Side-chain recognition at a Flavobacteriaceae outer membrane barrel

The surface covered by the binder comprised a short helical stretch, several strands and the acid-rich loops of an outer membrane protein beta-barrel domain-containing protein from Flavobacteriaceae. The binder was a 63-residue miniprotein with two helices and an arginine-rich N-terminal loop. All structures and outcomes described here were computed, not measured.

Target sequence: MSAQDSKGYVGVSIGAAIPQGDLADTAKTGLDLGLINAGYRFNETWGATVNWGATGHALEGTDDGSIGVGYFAVGPMISFGDFDFKPQYAFSSATIDSGGAELDVDMESAWIIGATYNYSLGDNWGLAANLDYFTFTVEDADDSESIMKFSVGVQYKF

Starting binder sequence: SRRRRRSQVEIIFALIRLLKARREAAKENGDDDDDDEAVRRVDEENSEILREAIIEIEAEREA

In silico complex, binder last:
């Protein structure tokens, strides 16, 4: 493997997180922060990706209510030119906060299904535009919740 | 048997929807001059109600 055949990347991202359905009635559009967006490309089509981050949202009808939703997602990455399709399983949990009182919430399951457009800035740097469907089921709940998130990020390629 | 269990998050979200409705009622009932103060007072009350609900649920978890 030569230095010019970089297969890995690591980056960060920031964007909007838009609750869907019933969750939108209680949580406002908020922020998505990708703390580590990483991947490794085995060939031009197949790779693996890991994405660690969180969303944060103010709660409707309150002065100081908020919900944060953390995720650590892993899955394959299927690439078509500059686009990656990233179906991921997510380990996830949430915290609801009001006035310093915190309620921790575990997830029974979570998934992030992502699509990324990659734009190269040169030898070792790139930009990414991400659209993600984040769905999770709270422990003991009948229904799932979902958040659409759109983010942009910078990657170091190696 | 067929018992539906509601998660603590679903209960909190149902509460938040009720608190939102309280806020909207305060907006409709107020005169223009009093709307900001009435809504602000309701938002403060709603935040306290949510905080107390969170505390109660956490106390139940530790029991």
């Amino acid at each position: 493997m030569s230095a010019q055949d970089s297969k890995g990347y690591v980056g960060v991202s920031i964007g909007a997180a838009i609750p869907q359905g019933d969750l939108a009635d209680t949580a406002k559009t908020g922020l998505d922060l990708g703390l580590i967006n990483a991947g490794y490309r085995f060939n031009e089509t197949w790779g693996a990706t890991v994405n660690w981050g969180a969303t944060g949202h103010a709660l409707e009808g309150t002065d100081d209510g908020s919900i944060g939703v953390g995720y650590f997602a892993v899955g394959p990455m299927i690439s078509f030119g500059d686009f990656d399709f990233k179906p991921q399983y997510a380990f996830s949990s949430a915290t609801i906060d009001s006035g310093g009182a915190e309620l921790d919430v575990d997830m029974e399951s979570a998934w992030i299904i992502g699509a990324t457009y990659n734009y190269s800035l040169g030898d070792n740097w790139g930009l990414a535009a991400n659209l993600d469907y984040f769905t999770f089921t709270v422990e003991d709940a009948d229904d799932s919740e979902s958040i659409m998130k759109f983010s942009v990020g910078v990657q170091y390629k190696f | 048997s067929r018992r539906r269990r509601r998660s603590q998050v679903e209960i909190i979200f149902a509460l938040i929807r009720l608190l939102k409705a309280r806020r909207e009622a305060a907006k409709e009932n107020g005169d223009d001059d009093d709307d900001d103060e009435a809504v602000r007072r309701v938002d403060e009350e709603n935040s306290e109600i949510l905080r107390e609900a969170i505390i109660e649920i956490e106390a139940e978890r530790e029991a």

The first helix of the binder lay against target L23, T26 and L59, and the second ran from target G61 and D63 across to I96 and L103. Each design was built on the best sequence so far, the baseline, and compared with it.

With I16E/E58S, the binder was predicted to hold the target less firmly, and the edits were dropped. Binder I16 had rested against target T26 and L59, while E58, on the second helix, only grazed target E102 to D104. The variant could not be placed reliably, but a carboxylate beside a leucine was a plausible liability.

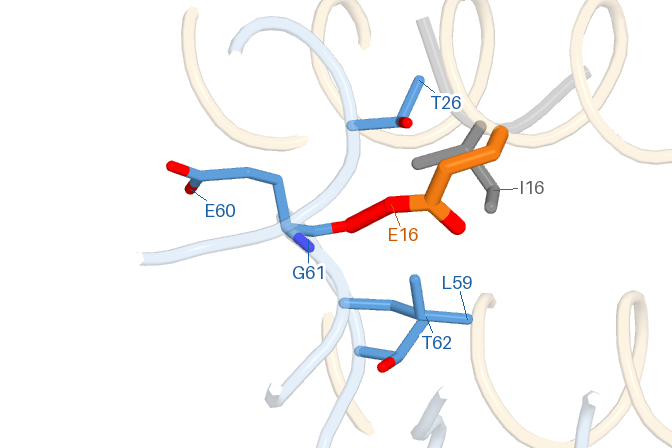
I16E near target T26, L59 and E60, with the old side chain gray, the new one orange and target residues blue. The close-ups each come from a single predicted structure, whose polar contacts are dashed; the description keeps to bonds found in a majority of the models.

Under D43E/E44D, predicted affinity went up, and this design became the baseline. On the second helix, the longer E43 reached target T62, which aspartate had only brushed, while position 44 still held a negative charge near target D63. Binder R23 also gained a salt bridge to target E60, although it neared the like-charged target K28. Neither edit could be credited alone.

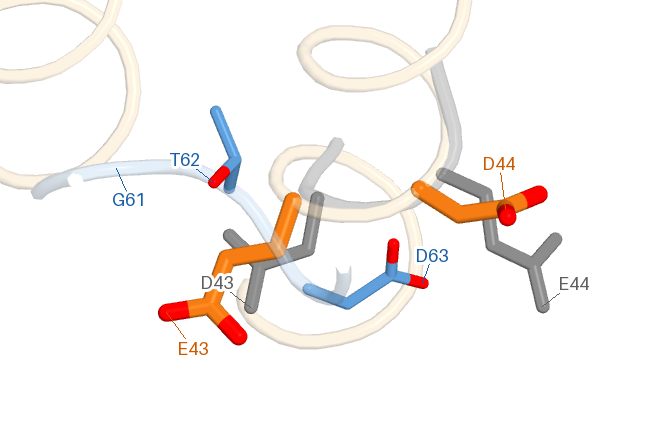
D43E/E44D beside target G61, T62 and D63.

Introducing F13L/I16L decreased predicted affinity, so the baseline stood. Binder L16 kept the contacts with target T26 and L59. The ring of F13, however, had spanned target L23, T26, I67 and I96, and leucine made no lasting contact there. That loss may have contributed, though the altered branching at 16 could also have mattered.

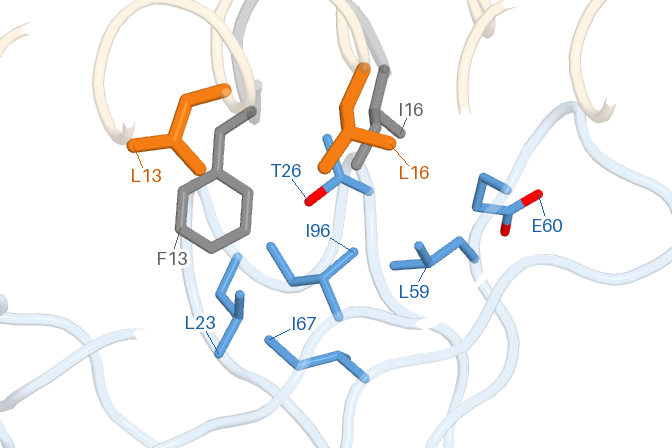
F13L/I16L among target L23, T26, L59, I67 and I96.

With D44K/I54W, the binder was predicted to hold the target far less firmly, and the design was set aside. No dependable pose emerged. Lysine should have relieved the repulsion from target D63, so suspicion fell on the tryptophan, perhaps too bulky for the place binder I54 had occupied against target I96, A101, E102 and L103.

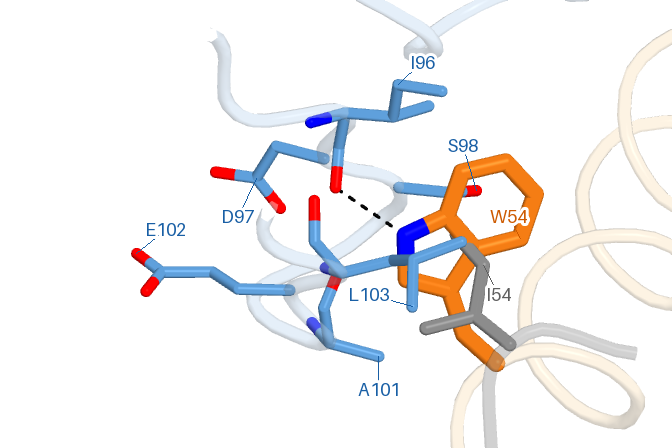
I54W against target I96, A101, E102 and L103.

Under R4E/I54V, predicted affinity went down, and neither edit was kept. Position 4, in the binder's N-terminal loop, had no stable contact before or after. Valine at 54 still met target A101 and E102 but no longer reached I96 or L103, suggesting that it underfilled the site. Binder V9 and E10 also lost contacts, while R2 and R6 found the acidic loop around target D140.

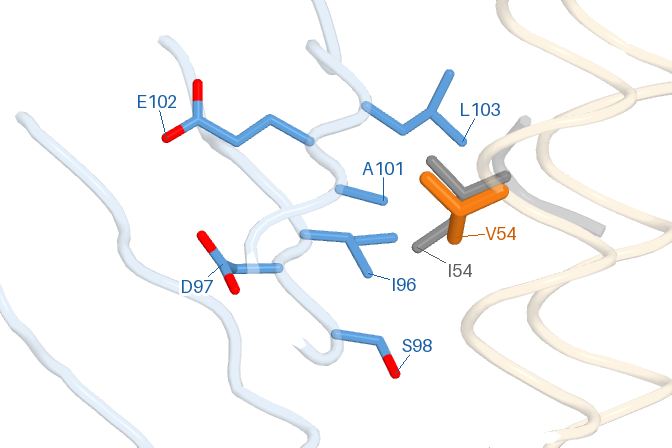
I54V beside target I96, A101, E102 and L103.

Introducing I16T/R23M into the first helix sharply decreased predicted affinity, leaving the baseline in place. Threonine retained target T26 but gave up L59. Methionine could not replace the salt bridge from binder R23 to target E60, and it scarcely reached target G61. A hydrophobic contact and a charge pair had disappeared together, and either could have been costly.

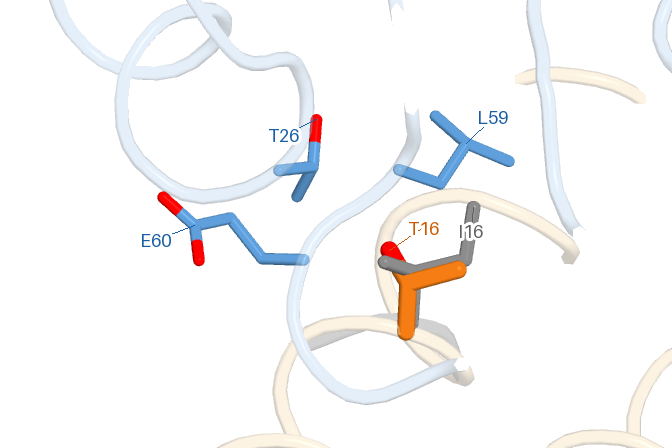
I16T near target T26, L59 and E60.

With K20S/E43N, the modelled binder held the target less firmly, and the edits were discarded. Serine stayed against target E60, without lysine's complementary charge. Asparagine exchanged the contact with target T62 for a hydrogen bond to D63. Meanwhile binder S47 lost its bonds to the backbone of target D63 and D64, and I54 lost target I96, so the new bond may have come at the expense of the second helix's seating.

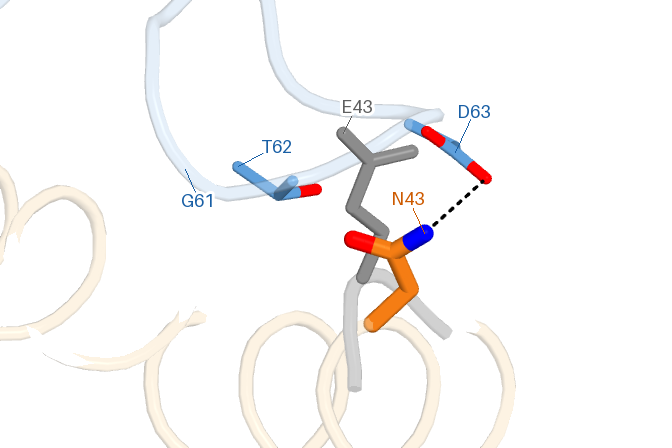
E43N beside target G61, T62 and D63.

Under R17T/R61V, predicted affinity fell steeply, and the baseline was retained. Binder R17 had leaned on target T26, which threonine hardly reached. Binder R61, late in the second helix, had lain against target L103 and hydrogen-bonded to the backbone of D104; valine did neither. Both edits removed reach and positive charge, a likely handicap on an acidic surface.

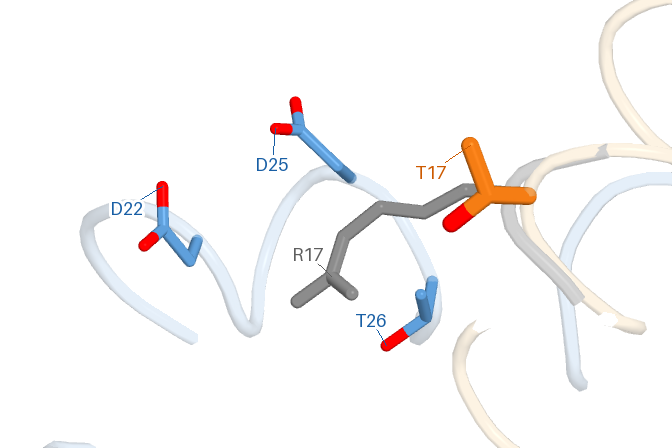
R17T near target D22, D25 and T26.

Introducing V9Y/D44R increased predicted affinity, and both edits entered the baseline. Tyrosine, early in the first helix, preserved valine's contacts with target V105 and V138 and extended to E145, to which it formed a hydrogen bond. Arginine only skimmed target D63 but removed the like-charge pairing there. Binder F13 also gained target L59. Both edits suited the local chemistry, and their shares were not separated.

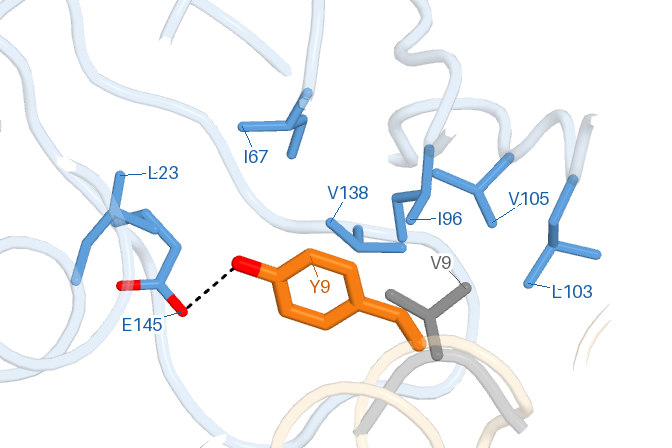
V9Y among target V105, V138 and E145.

With F13L/R44Q, the binder was predicted to hold the target about as firmly, and the baseline did not change. Glutamine, like arginine, was marginal to target D63. Leucine kept only target T26 from the broad patch under F13, so the contacts did not readily explain the outcome. Binder Y9 now reached target I96 and may have compensated. The earlier decline with F13L thus could not be generalized.

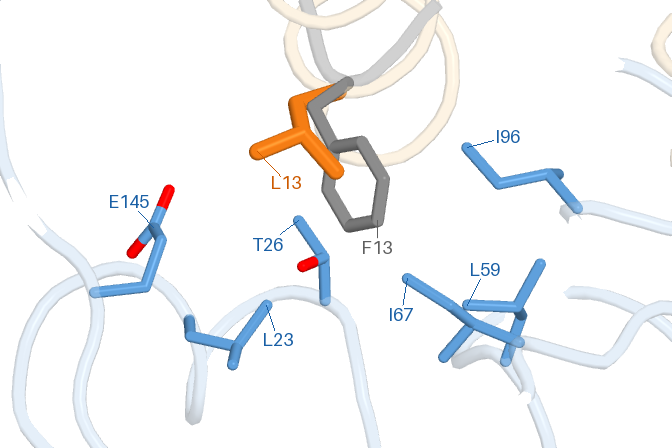
F13L among target L23, T26, L59, I67 and I96.

Under Y9D/E58I, predicted affinity dropped markedly, and the design was abandoned. Aspartate lost target V138 and E145 and only brushed V105, while neighboring binder S7 and E10 lost contacts with the target's D140 to D142 loop. Position 58 remained peripheral. The likelier cause was a short acid replacing a ring in a site both hydrophobic and acidic.

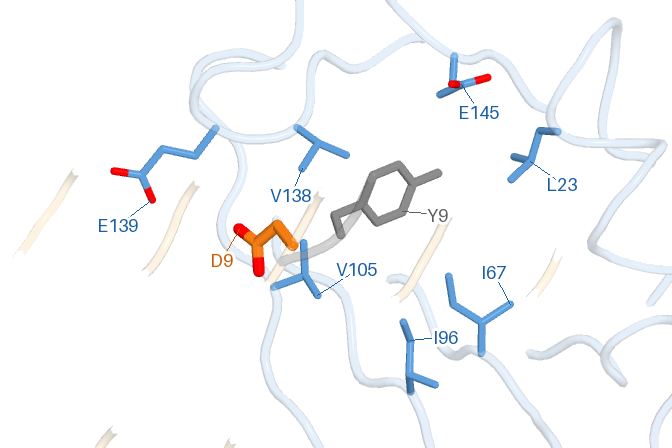
Y9D near target V105, V138 and E145.

Introducing Y9F/E10Q decreased predicted affinity, and neither edit was adopted. Phenylalanine still covered target V105 and V138 but, lacking the hydroxyl, lost E145. Glutamine removed a like charge near target D142, yet also gave up the contact with target A141 and the hydrogen bond to the D142 backbone. The lost polar bonds probably outweighed any electrostatic relief.

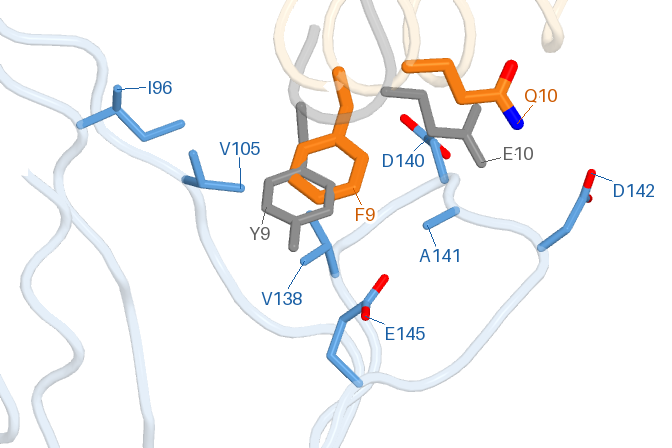
Y9F/E10Q beside target V105, V138, A141, D142 and E145.

With R2N/L50Y, the binder was predicted to hold the target much less firmly, so the baseline stood. Position 2, in the N-terminal loop, had little contact either way. Binder L50 had sat against target S98, whereas tyrosine met target L59 and I96 instead. Binder S7, Y9 and E10 all lost contacts, suggesting that the larger ring shifted the binder on the surface.

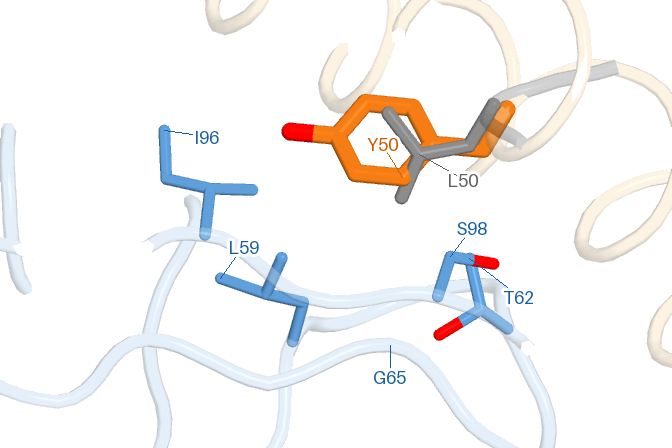
L50Y among target L59, I96 and S98.

Under E24D/E58L, predicted affinity rose, and this design became the baseline. Position 24, on the first helix, stayed clear of the target, and leucine at 58 only skirted target E102 and L103. The contacts offered no clear explanation. Removing an acid near target E102 and D104 might have helped, but serine and isoleucine had also done that, in designs that fared worse with other partner edits.

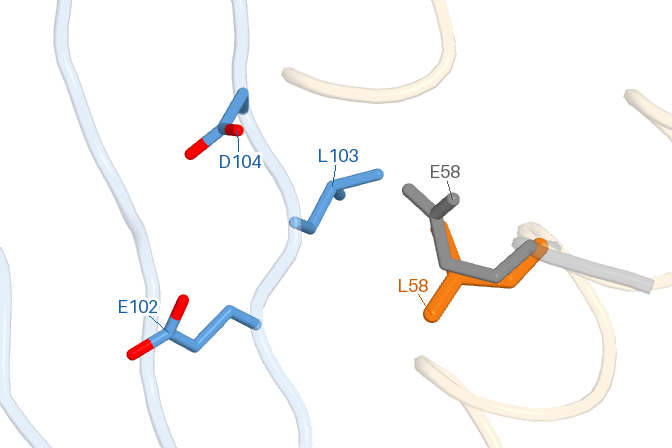
E58L near target E102, L103 and D104.

Introducing E28A/A63Q left predicted affinity essentially unchanged, and the edits were not carried forward. Neither binder position, one in the first helix and the other at the C-terminus, engaged the target before or after, consistent with their lying outside the interface.

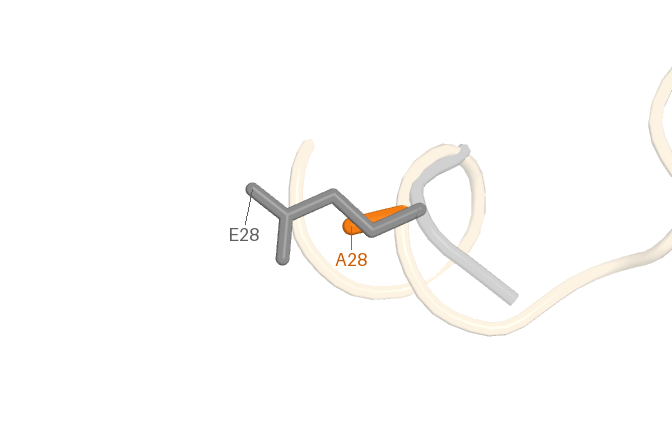
E28A, with no target residue close enough to be drawn.

With Y9Q/S47E, the modelled binder held the target far less firmly, and the baseline was kept. Glutamine only grazed target V105 and V138 and lost the bond to E145. Binder S47, in the second helix, had hydrogen-bonded to target D63 and D64, including their backbone. Glutamate formed backbone bonds to target D64 and G99 but set a negative charge beside both aspartates, probably a poor exchange for a small hydroxyl donor.

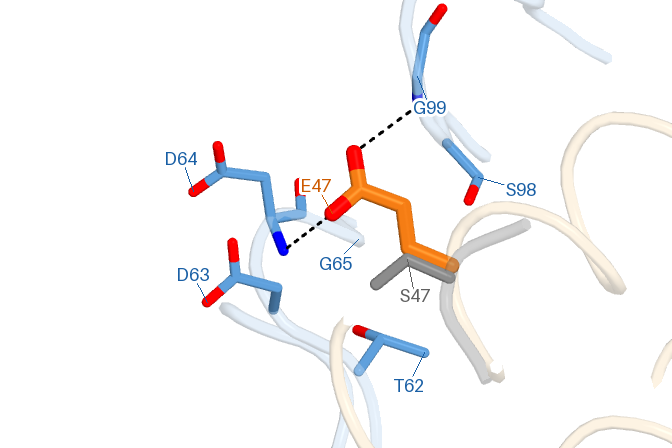
S47E near target D63, D64, S98 and G99.

Under E43V/R51I, predicted affinity fell sharply, and the edits were dropped. Binder E43 had lain along target G61, T62 and D63, and R51 against target S98 and G99. The variant had no trustworthy pose. Short, beta-branched side chains may have suited both these polar loop contacts and the binder's helix poorly.

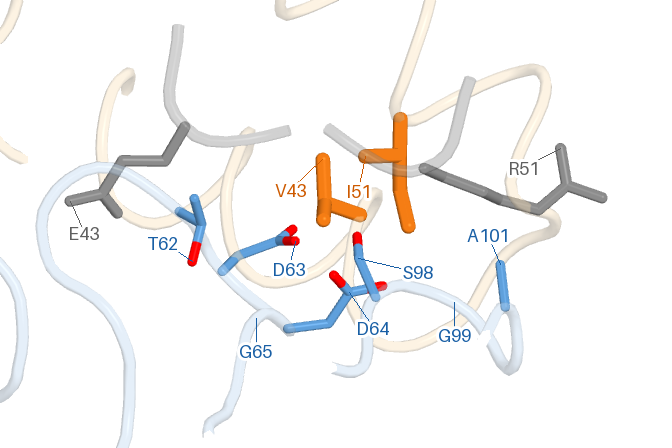
E43V/R51I laid onto the earlier design's pose, near target T62, D63, S98 and G99.

Introducing R4A/S7D into the N-terminal loop decreased predicted affinity, and the baseline stood. In this baseline, binder R4 formed a salt bridge with target D142 and a hydrogen bond to the backbone of D140, against which S7 also rested. Neither replacement kept a contact, and binder Y9 lost its bond to target E145. The more negative segment had probably released the acidic loop.

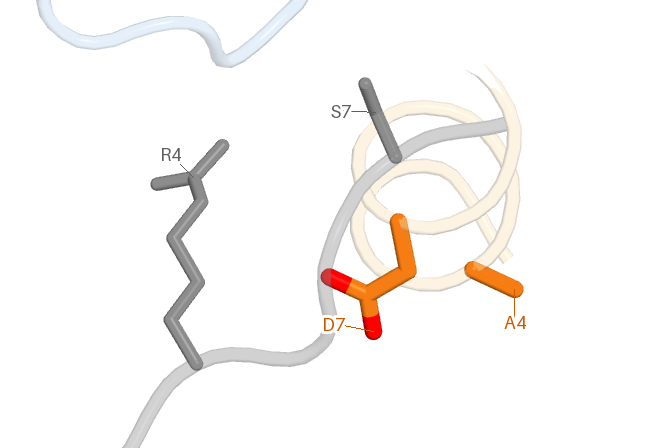
R4A/S7D, with the old binder laid onto the new pose and no target residue close enough to be drawn.

The best design overall was therefore the baseline set by E24D/E58L. It differed from the start by V9Y/E24D/D43E/E44R/E58L, was predicted to bind far more strongly, and had a confidently modelled interface.

Final binder sequence: SRRRRRSQYEIIFALIRLLKARRDAAKENGDDDDDDEAVRRVERENSEILREAIIEILAEREA

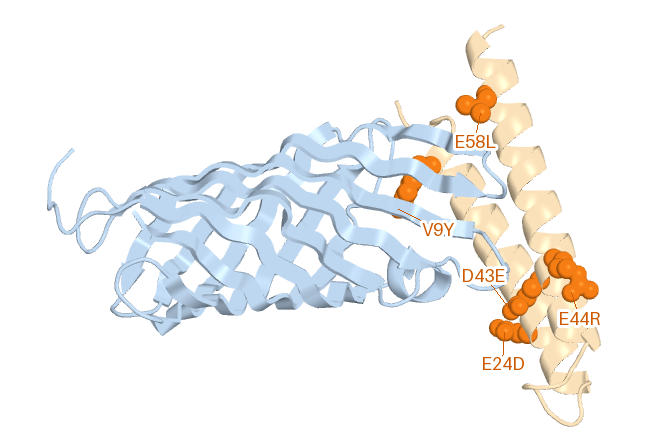
The final complex, with the target pale blue, the binder pale orange and side chains that differ from the start as orange spheres.

Because edits came in pairs, the preferences at single positions remained inferences. On the binder's first helix, the predictions favored tyrosine at 9, with a ring for target V105 and V138 and a hydroxyl for E145, and isoleucine at 16 against target T26 and L59. F13 covered the hydrophobic patch between them, although leucine was tolerated in a design carrying Y9. On the second helix, they favored medium-sized aliphatic residues, L50 against target S98 and I54 against target I96 and L103.

Around this core, the predictions favored a small hydrogen-bond donor at binder position 47 for target D63 and D64, and long basic side chains at 4, 20, 23, 51 and 61, notably R4 for target D142 and R23 for target E60. Binder E10 and E43 were worth retaining despite the acidic surroundings, apparently for their close fit to the loops. The changes to avoid were bulky rings at 50 or 54, a smaller residue at 54, short or polar replacements for the hydrophobic contacts at 9 and 16, and new acids at 7 or 47, facing the target's aspartates.